Target: Fur family transcriptional regulator from Ilumatobacteraceae

Target sequence: MSRTPRGEPVTHHRLVGDPDIIHATVARHLAEAGQTYTANRRAVVAALIDARGPMTLPALLVSDSSLAQSSAYRCLAVLEEAGVVTRLTPGSDHAFFELAEEITGHHHHLVCEACGVVIDIVFPPEIEDQIDRGLTEVSAGIGFAPRRHTIDIFGRCSRCT

Starting nanobody, numbered sequentially along the chain: EVQLVESGGGLVQAGGSLRLSCAASGFPVDSYDFYWYRQAPGKEREWVAAISKKGSTSYADSVKGRFTISRDNSKNTVYLQMNSLKPEDTAVYYCNVQVSLGIGLYLEYWGQGTQVTVSS

Here is the predicted structure of the unmutated complex.
């Protein structure tokens, strides 16, 4: 076997926090967007809370057999529009979905260009403050109202070097 | 070495049936979630069906009620039973394993595909 079954994670982002608090935060974001936190939307969010990383739509559907494909797709669209879910396309044919940083905490990504792995990282707060101030200043100078940012760092993971 | 080998494709008339097989080697089929995808010429691959390691199944809306995914652990094989076939089902069908290891890490394996052609 060319690859041993020891595909161990190196670093990771965990969804840290009380699921009840996460659901309450999601409900507030949906309400602000004029949307209802339906049973289907709650099921999608619950699956993302339980996931150890971003999920594809088929992975979501097989985790909760009560969701139809079109219903799950519509839920993800509403959740994404409301800023609850972020779509990732890290050099893969698949779109991946995770809870947005407003829900779980601010983080950034390392992306392996060879295998497509996405690793969540967190910068020190003082660096984040400097980034936020710089982005705000530049945006104000050109009449842009920023809502969020991400930093994707492309390279090779230890398995691909 | 992990390998997925699809078979069972062919030419069939509309309304007919086919059973696709995905023979897996290098790991037990009941240890991971398995997926069937298909790709018609000039189109994006689209998901068709899934079976979880626990045996739960799910289907794309376009095939629900006509297709059934299953597995046989003794043969280390995943199946796709396709009934009431339509010309729109014409595609190369792929077996796929997607393993999320958390933290944005995943493993993905594809078979070579098997052609299904449904004539009207």
């Amino acid at each position: 076997m060319s690859r041993t079954p020891r595909g161990e994670p190196v670093t990771h982002h965990r969804l840290v926090g009380d699921p009840d608090i996460i659901h309450a935060t999601v409900a507030r974001h949906l309400a602000e967007a004029g949307q209802t936190y339906t049973a289907n939307r709650r099921a999608v969010v619950a699956a993302l809370i339980d996931a150890r990383g971003p999920m594809t739509l088929p992975a979501l559907l097989v985790s909760d057999s009560s969701l139809a494909q079109s219903s799950a797709y519509r839920c993800l669209a509403v959740l994404e529009e409301a800023g609850v879910v972020t779509r990732l396309t890290p050099g893969s044919d698949h779109a991946f979905f995770e809870l947005a940083e407003e829900i779980t905490g601010h983080h950034h990504h390392l992306v392996c260009e060879a295998c497509g792995v996405v690793i969540d990282i967190v910068f020190p707060p003082e660096i984040e403050d400097q980034i936020d101030r710089g982005l705000t200043e530049v945006s104000a100078g050109i009449g842009f109202a920023p809502r969020r940012h991400t930093i994707d760092i492309f390279g090779r993971c230890s398995r691909c070097t | 070495e992990v390998q997925l080998v699809e078979s069972g494709g062919g030419l069939v008339q509309a309304g007919g049936s086919l059973r696709l097989s995905c023979a897996a080697s290098g790991f037990p089929v009941d240890s991971y979630d398995f997926y069937w995808y298909r790709q018609a010429p000039g189109k994006e691959r689209e998901w068709v069906a899934a079976i979880s390691k626990k045996g739960s199944t799910s289907y794309a809306d376009s095939v629900k009620g006509r297709f059934t995914i299953s597995r046989d652990n003794s043969k280390n094989t995943v199946y796709l039973q396709m009934n009431s076939l339509k010309p729109e089902d014409t595609a190369v069908y792929y077996c796929n394993v997607q393993v999320s290891l958390g933290i944005g890490l995943y493993l993905e394996y594809w078979g070579q595909g098997t052609q299904v052609t449904v004539s009207s």

All structures and binding outcomes here were predicted in silico from a model's assessment of the interface, and none was measured.

## Variant 1: Gln98 and Ser100

The first variant carried Gln98→Arg/Ser100→Phe in the binder's CDR3. The starting design had no reliable placement on the target, so what the old residues touched was unknown. Predicted binding was reduced, and the starting design was kept. The variant could not be placed reliably either, leaving no contacts to explain the loss.

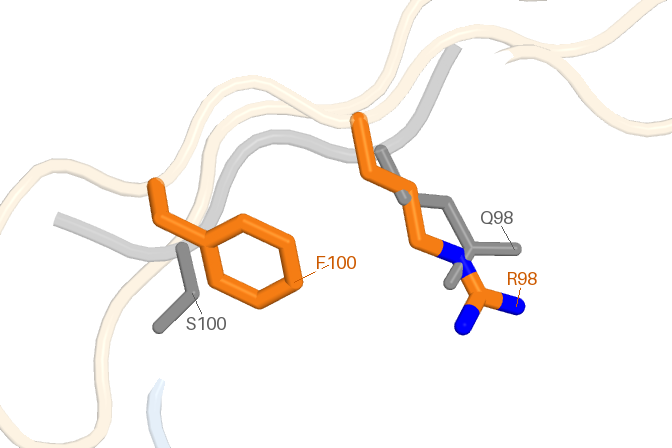
Gln98→Arg/Ser100→Phe with the old binder laid onto the new pose, old side chains in gray and new in orange; target residues, blue in other close-ups, were too distant to draw. In every panel, a dashed line is a polar contact in that particular model; some don't hold up in repeat predictions, and the text doesn't count them.

## Variant 2: Tyr35 and Ser58

Tyr35→Val/Ser58→Leu put aliphatic side chains at two positions in CDR1 and CDR2 whose partners were likewise unknown. The pair was inferior to the starting design by the score and was dropped. The binding geometry remained uncertain, and neither replacement could be singled out.

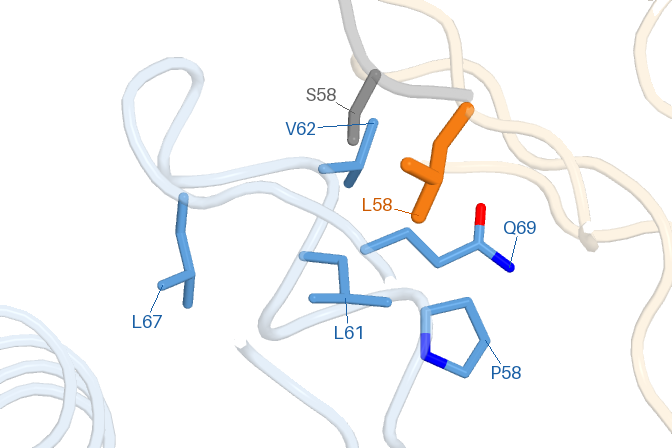
Ser58→Leu beside target Pro58, Leu61, Val62, Leu67 and Gln69.

## Variant 3: Ser52 and Ser100

Ser52→Asn/Ser100→Thr exchanged two serines without established contacts, in CDR2 and CDR3, for slightly larger polar residues. Predicted binding was improved, and this became the best design so far.

The binder now had a credible pose. Its Asn52 lay against target Val62 and hydrogen-bonded to that residue's backbone, while its Thr100 made no consistent contact. The longer reach of the amide may have helped anchor CDR2, although the two replacements were not tested separately.

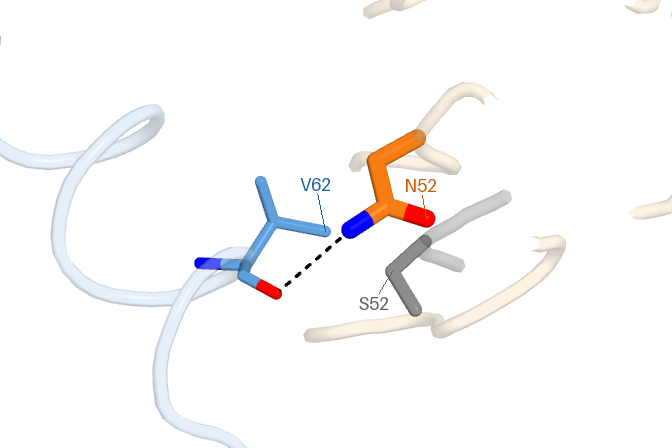
Ser52→Asn next to target Val62.

## Variant 4: Tyr35 and Leu107

In Tyr35→Asn/Leu107→Phe, the old tyrosine had rested on target Pro58, and the CDR3 leucine on target Cys115 and Val117. The variant was expected to reduce affinity sharply and was discarded. No dependable pose remained. Aromatic rings stack well on proline, so losing the tyrosine was a plausible cause, but the bulkier phenylalanine could also have fitted poorly.

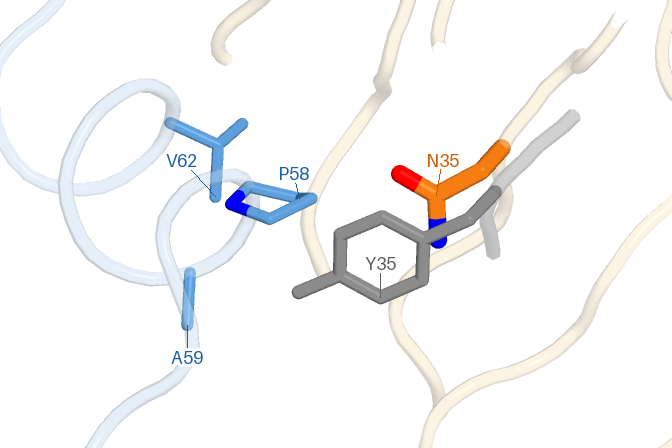
Tyr35→Asn with target Pro58, Ala59 and Val62.

## Variant 5: Gln98, Ile103 and Tyr106

Gln98→Ala/Ile103→Ser/Tyr106→Ser shortened three CDR3 side chains. The glutamine had grazed target Thr56 and His94, and the isoleucine target His12 and Arg52. The tyrosine had packed against target Phe96 and Val117, with a main-chain hydrogen bond to the latter.

Predicted binding was greatly reduced, so variant 3 stayed in place. The model could no longer position the binder with confidence. The tyrosine had been the most engaged of the three, which made the loss of its ring the likeliest, though unproven, cause.

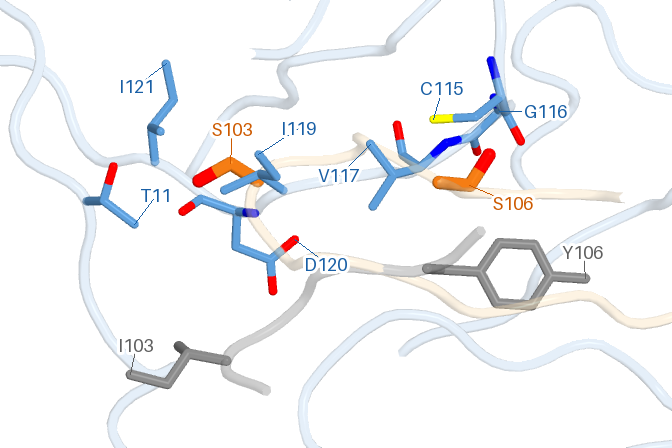
Tyr106→Ser/Ile103→Ser laid onto the earlier design's pose, near target Thr11, Cys115, Val117 and Ile119.

## Variant 6: Leu101 and Leu105

Leu101→Ile/Leu105→Ala altered two CDR3 leucines, the first without a stable partner and the second lying against target Val117 and Ile119. Predicted binding was essentially unchanged, and the replacements were not carried forward. In a shifted pose, binder Ile101 met target Arg159 and binder Ala105 still reached target Val117. Either the long side chain at 105 mattered little, or the new contact made up for it.

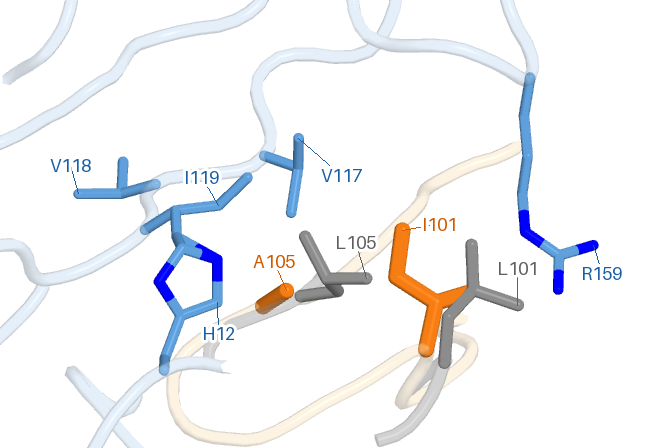
Leu105→Ala/Leu101→Ile among target His12, Val117, Val118, Ile119 and Arg159.

## Variant 7: Asn52, Leu107 and Glu108

Next came Asn52→Gly/Leu107→Phe/Glu108→Asp. The asparagine had bonded to the backbone of target Val62, the leucine had touched target Cys115 and Val117, and the glutamate had hydrogen-bonded to target His94.

By the score this variant was inferior to the best design so far, and it was set aside. Its pose was uncertain. Glycine could not supply the side-chain bond to target Val62, which may have contributed, but the phenylalanine had also been present in variant 4, and the three effects could not be separated.

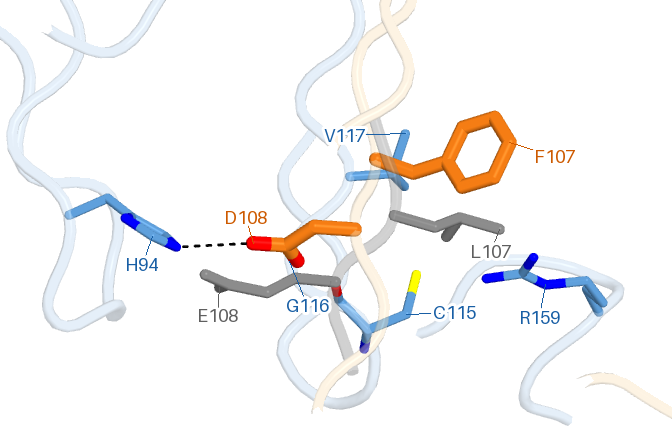
Leu107→Phe/Glu108→Asp with target His94, Cys115, Gly116, Val117 and Arg159.

## Variant 8: Leu101, Gly104 and Glu108

Leu101→Gln/Gly104→Val/Glu108→Leu fell entirely within CDR3. The old leucine had no regular partner, the glycine had formed a main-chain hydrogen bond with target Arg52, and the glutamate had bonded to target His94.

The combination was expected to reduce affinity substantially and was not kept. It gave no trustworthy pose. Valine may have restricted a loop shape that glycine allowed, and a leucine side chain could not hydrogen-bond to the histidine.

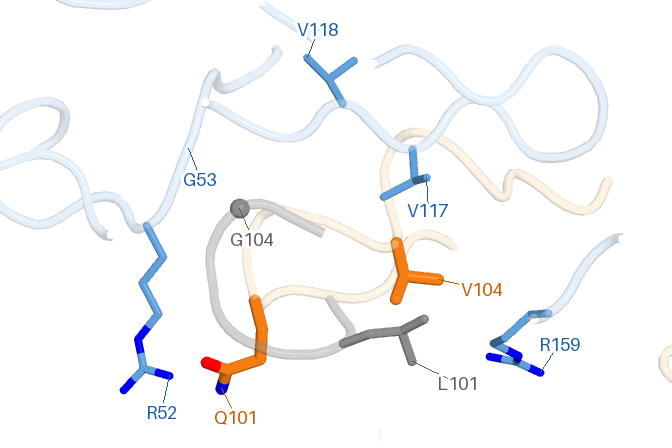
Leu101→Gln/Gly104→Val laid onto the earlier design's pose, with target Arg52, Gly53, Val117, Val118 and Arg159.

## Variant 9: Ala50 and Ile103

Ala50→Glu/Ile103→Ala replaced a CDR2 alanine that sat against target Val62 and the isoleucine that brushed target His12 and Arg52. The result was far inferior by the score, and variant 3 was retained. Without a reliable pose the reason could only be inferred: a larger, charged side chain probably suited the nonpolar valine less well than a methyl group had.

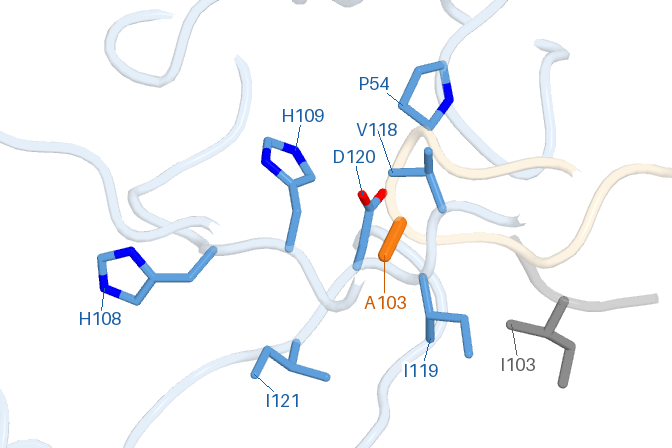
Ile103→Ala laid onto the earlier design's pose, near target Pro54, His108, His109 and Val118 to Ile121.

## Variant 10: Leu101 and Ile103

Leu101→Gln/Ile103→Thr made two CDR3 positions polar. Only the isoleucine had kept in touch with the target, lightly, at His12 and Arg52. Predicted binding stayed about the same, and the variant was not adopted.

The pose moved, leaving binder Gln101 just touching target Arg52 and binder Thr103 just touching target His12. Neither position seemed to need a hydrophobic side chain, which pointed toward the other replacements as the causes of the losses in variants 5, 8 and 9.

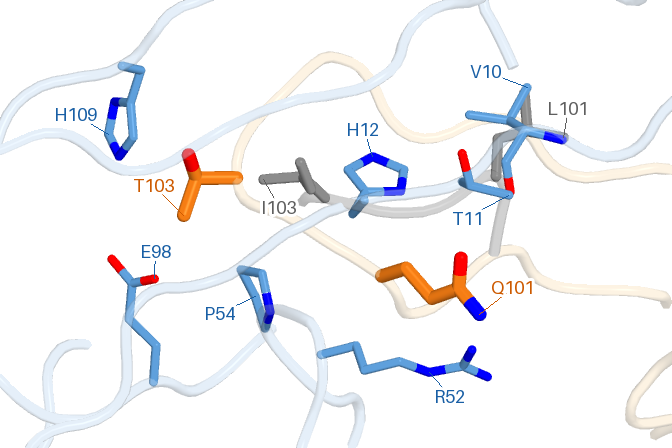
Ile103→Thr/Leu101→Gln with the old binder laid onto the new pose, near target His12, Arg52, Pro54, Glu98 and His109.

## Variant 11: Tyr35 and Ser58

Tyr35→Ser/Ser58→Ile removed the ring that lay on target Pro58 and enlarged a serine nestled against target Leu61 and Val62. Predicted binding was strongly reduced, and the pair was rejected. The binder lost its well-defined placement. Every variant lacking binder Tyr35 had fared worse, suggesting that the ring mattered, although each carried a second replacement. Here the branched isoleucine may also have crowded the target helix.

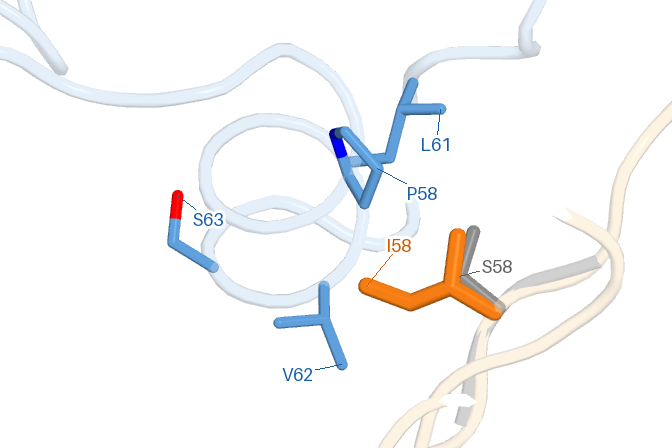
Ser58→Ile laid onto the earlier design's pose, beside target Pro58, Leu61, Val62 and Ser63.

## Variant 12: Ser58

Ser58→Asn changed only the CDR2 serine that adjoined target Leu61 and Val62. This replacement was expected to enhance affinity greatly, and the variant became the best design so far.

Binder Asn58 kept contact with target Leu61 and hydrogen-bonded to the backbone of target Leu61, Asp64 and Leu67. The pose shifted, and binder Ser56 gained a bond to the backbone of target Val62. Backbone groups at the end of a helix often lack partners, and an amide, which both donates and accepts hydrogen bonds, probably reached some that serine could not.

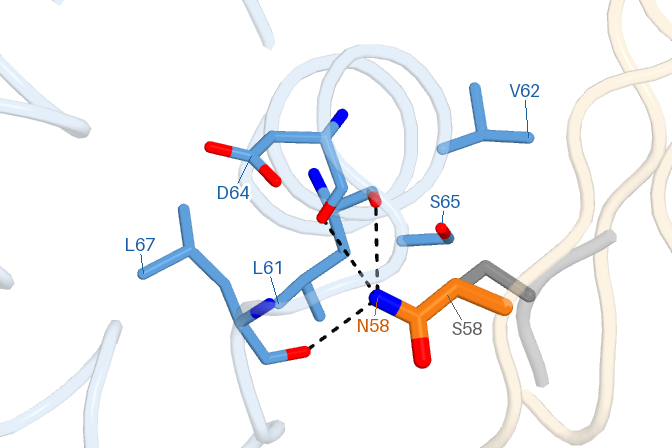
Ser58→Asn with target Leu61, Val62, Asp64, Ser65 and Leu67.

## Variant 13: Leu105

Leu105→Ala trimmed a CDR3 residue that, in the pose of variant 12, only skimmed target Val111. Predicted binding was effectively unchanged, and the leucine stayed. The pose moved and the alanine found no lasting partner. As in variant 6, this side chain appeared to contribute little.

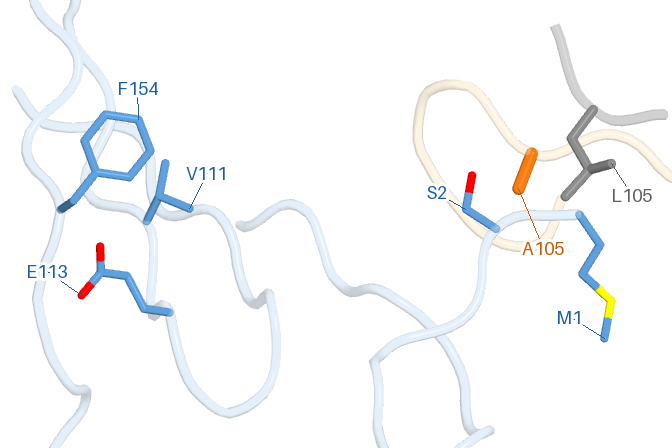
Leu105→Ala with target Met1, Ser2, Val111, Glu113 and Phe154.

## Variant 14: Tyr106

Tyr106→Gly removed a CDR3 ring that now lay against target Ser92, His94 and Phe96. The variant was markedly inferior by the score, so variant 12 remained the best design so far.

The glycine made no persistent contact, and the binder shifted. It lost hydrogen bonds from its Ser56, Asn58 and Asp61 to the backbone of target Val62, Asp64 and Gln69, respectively. New contacts from binder Tyr37 and Glu108 to target His94, and from binder Gln98 to target Thr56, did not compensate. The ring probably steadied the whole pose, and glycine may also have loosened the loop.

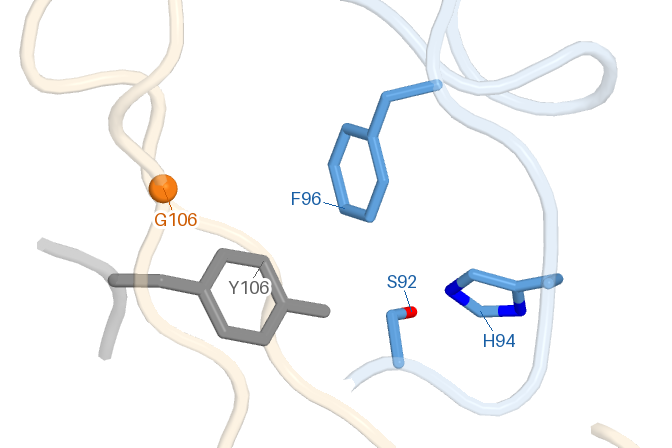
Tyr106→Gly beside target Ser92, His94 and Phe96.

## Variant 15: Ile103, Tyr106 and Glu108

Ile103→Pro/Tyr106→Phe/Glu108→Asp changed three CDR3 residues. The isoleucine had lightly touched target Glu98, His109 and Asp152, the tyrosine had covered target Ser92, His94 and Phe96, and the glutamate had bonded to target His94. Predicted binding was improved, and all three replacements were carried forward.

In the shifted pose, binder Phe106 settled against target Pro54, Leu88 and Phe96, a nonpolar patch that plausibly suited a ring without a hydroxyl. Binder Asp108 hydrogen-bonded to target Ser92 and His94 and leaned on His94 and Phe96, while binder Pro103 only grazed target Arg52, Gly53 and Glu98. The framework joined in, its Tyr37 bonding to target His94 and its Arg45 forming a salt bridge with target Asp93. Binder Asn58 gained packing against target Val62 but lost its bonds to target Asp64 and Leu67, and binder Ser56 lost its bond to target Val62.

No single replacement could be credited. Glu108→Asp had also appeared in variant 7, a reminder that a group's outcome need not apply to each member.

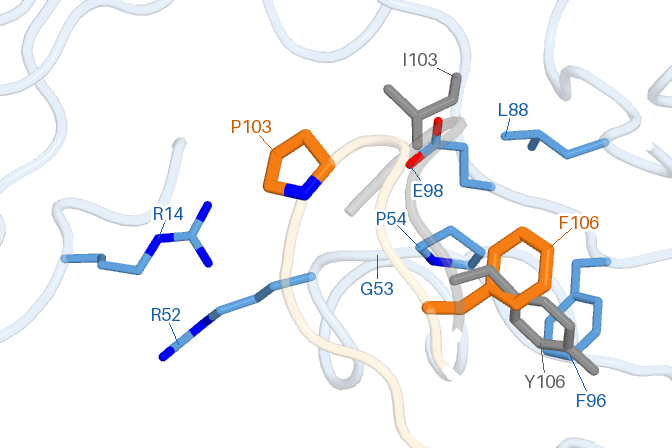
Tyr106→Phe/Ile103→Pro with the old binder laid onto the new pose, near target Arg52, Gly53, Pro54, Leu88, Phe96 and Glu98.

## Variant 16: Ser56 and Leu105

Ser56→Asn/Leu105→Ala altered a CDR2 serine in marginal contact with target Val62 and a CDR3 leucine in marginal contact with target Pro54. The variant was about level by the score and was not retained. Both new residues touched the same partners just as faintly, so these positions probably lay at the rim of the interface.

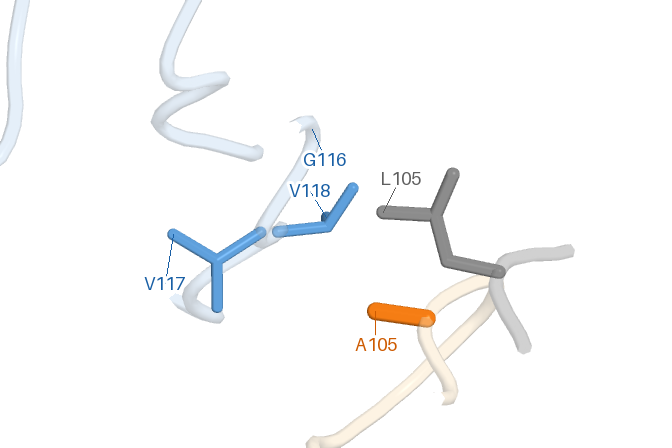
Leu105→Ala with target Gly116, Val117 and Val118.

## The resulting design

The best design overall was variant 15: EVQLVESGGGLVQAGGSLRLSCAASGFPVDSYDFYWYRQAPGKEREWVAAINKKGSTNYADSVKGRFTISRDNSKNTVYLQMNSLKPEDTAVYYCNVQVTLGPGLFLDYWGQGTQVTVSS

It carried Ser52→Asn/Ser58→Asn/Ser100→Thr/Ile103→Pro/Tyr106→Phe/Glu108→Asp. Its predicted binding was greatly improved over the start, and its interface was modelled with confidence.

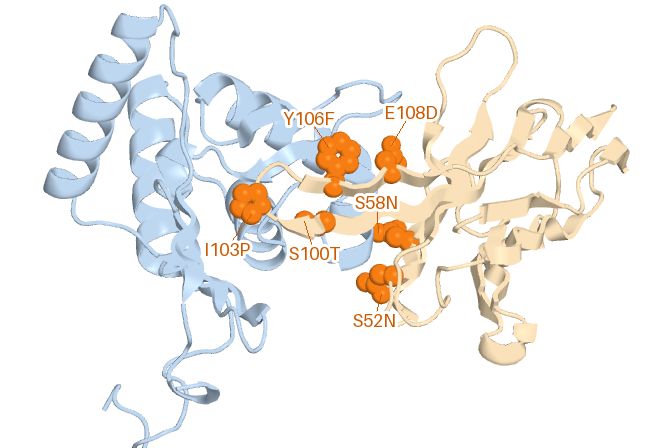
The whole final complex, with the target in pale blue, the binder in pale orange and side chains that differ from the start as orange spheres.

## What the predictions favored

Along the target helix from Pro58 to Val62, the predictions favored aromatic packing alongside compact amides. Binder Tyr35 and Trp47 covered target Pro58, and binder Ala50 and Asn52 met target Val62. Binder Asn58, the only replacement that improved predicted binding when tried alone, bonded to the backbone of target Leu61.

At the neighboring patch of target Pro54, Leu88 and Phe96, they favored an aromatic ring at binder position 106. Polar binder residues surrounded it: Gln98 bonded to target Thr56, Thr100 to the backbone of target Pro54, and the Gly104 backbone to target Glu98. The target loop from Ser92 to His94 was matched by hydrogen bonds from binder Asp108 and Tyr37, a positive charge from binder Arg45 and packing from binder Trp110.

Binder positions 56, 101, 103 and 105 tolerated some change. The clearest thing to avoid was stripping the ring from binder position 106. On the less direct evidence of combined replacements, the predictions also disfavored losing binder Tyr35, or giving the binder a charge at 50, glycine at 52, valine at 104, phenylalanine at 107, or aliphatic side chains at 58 and 108.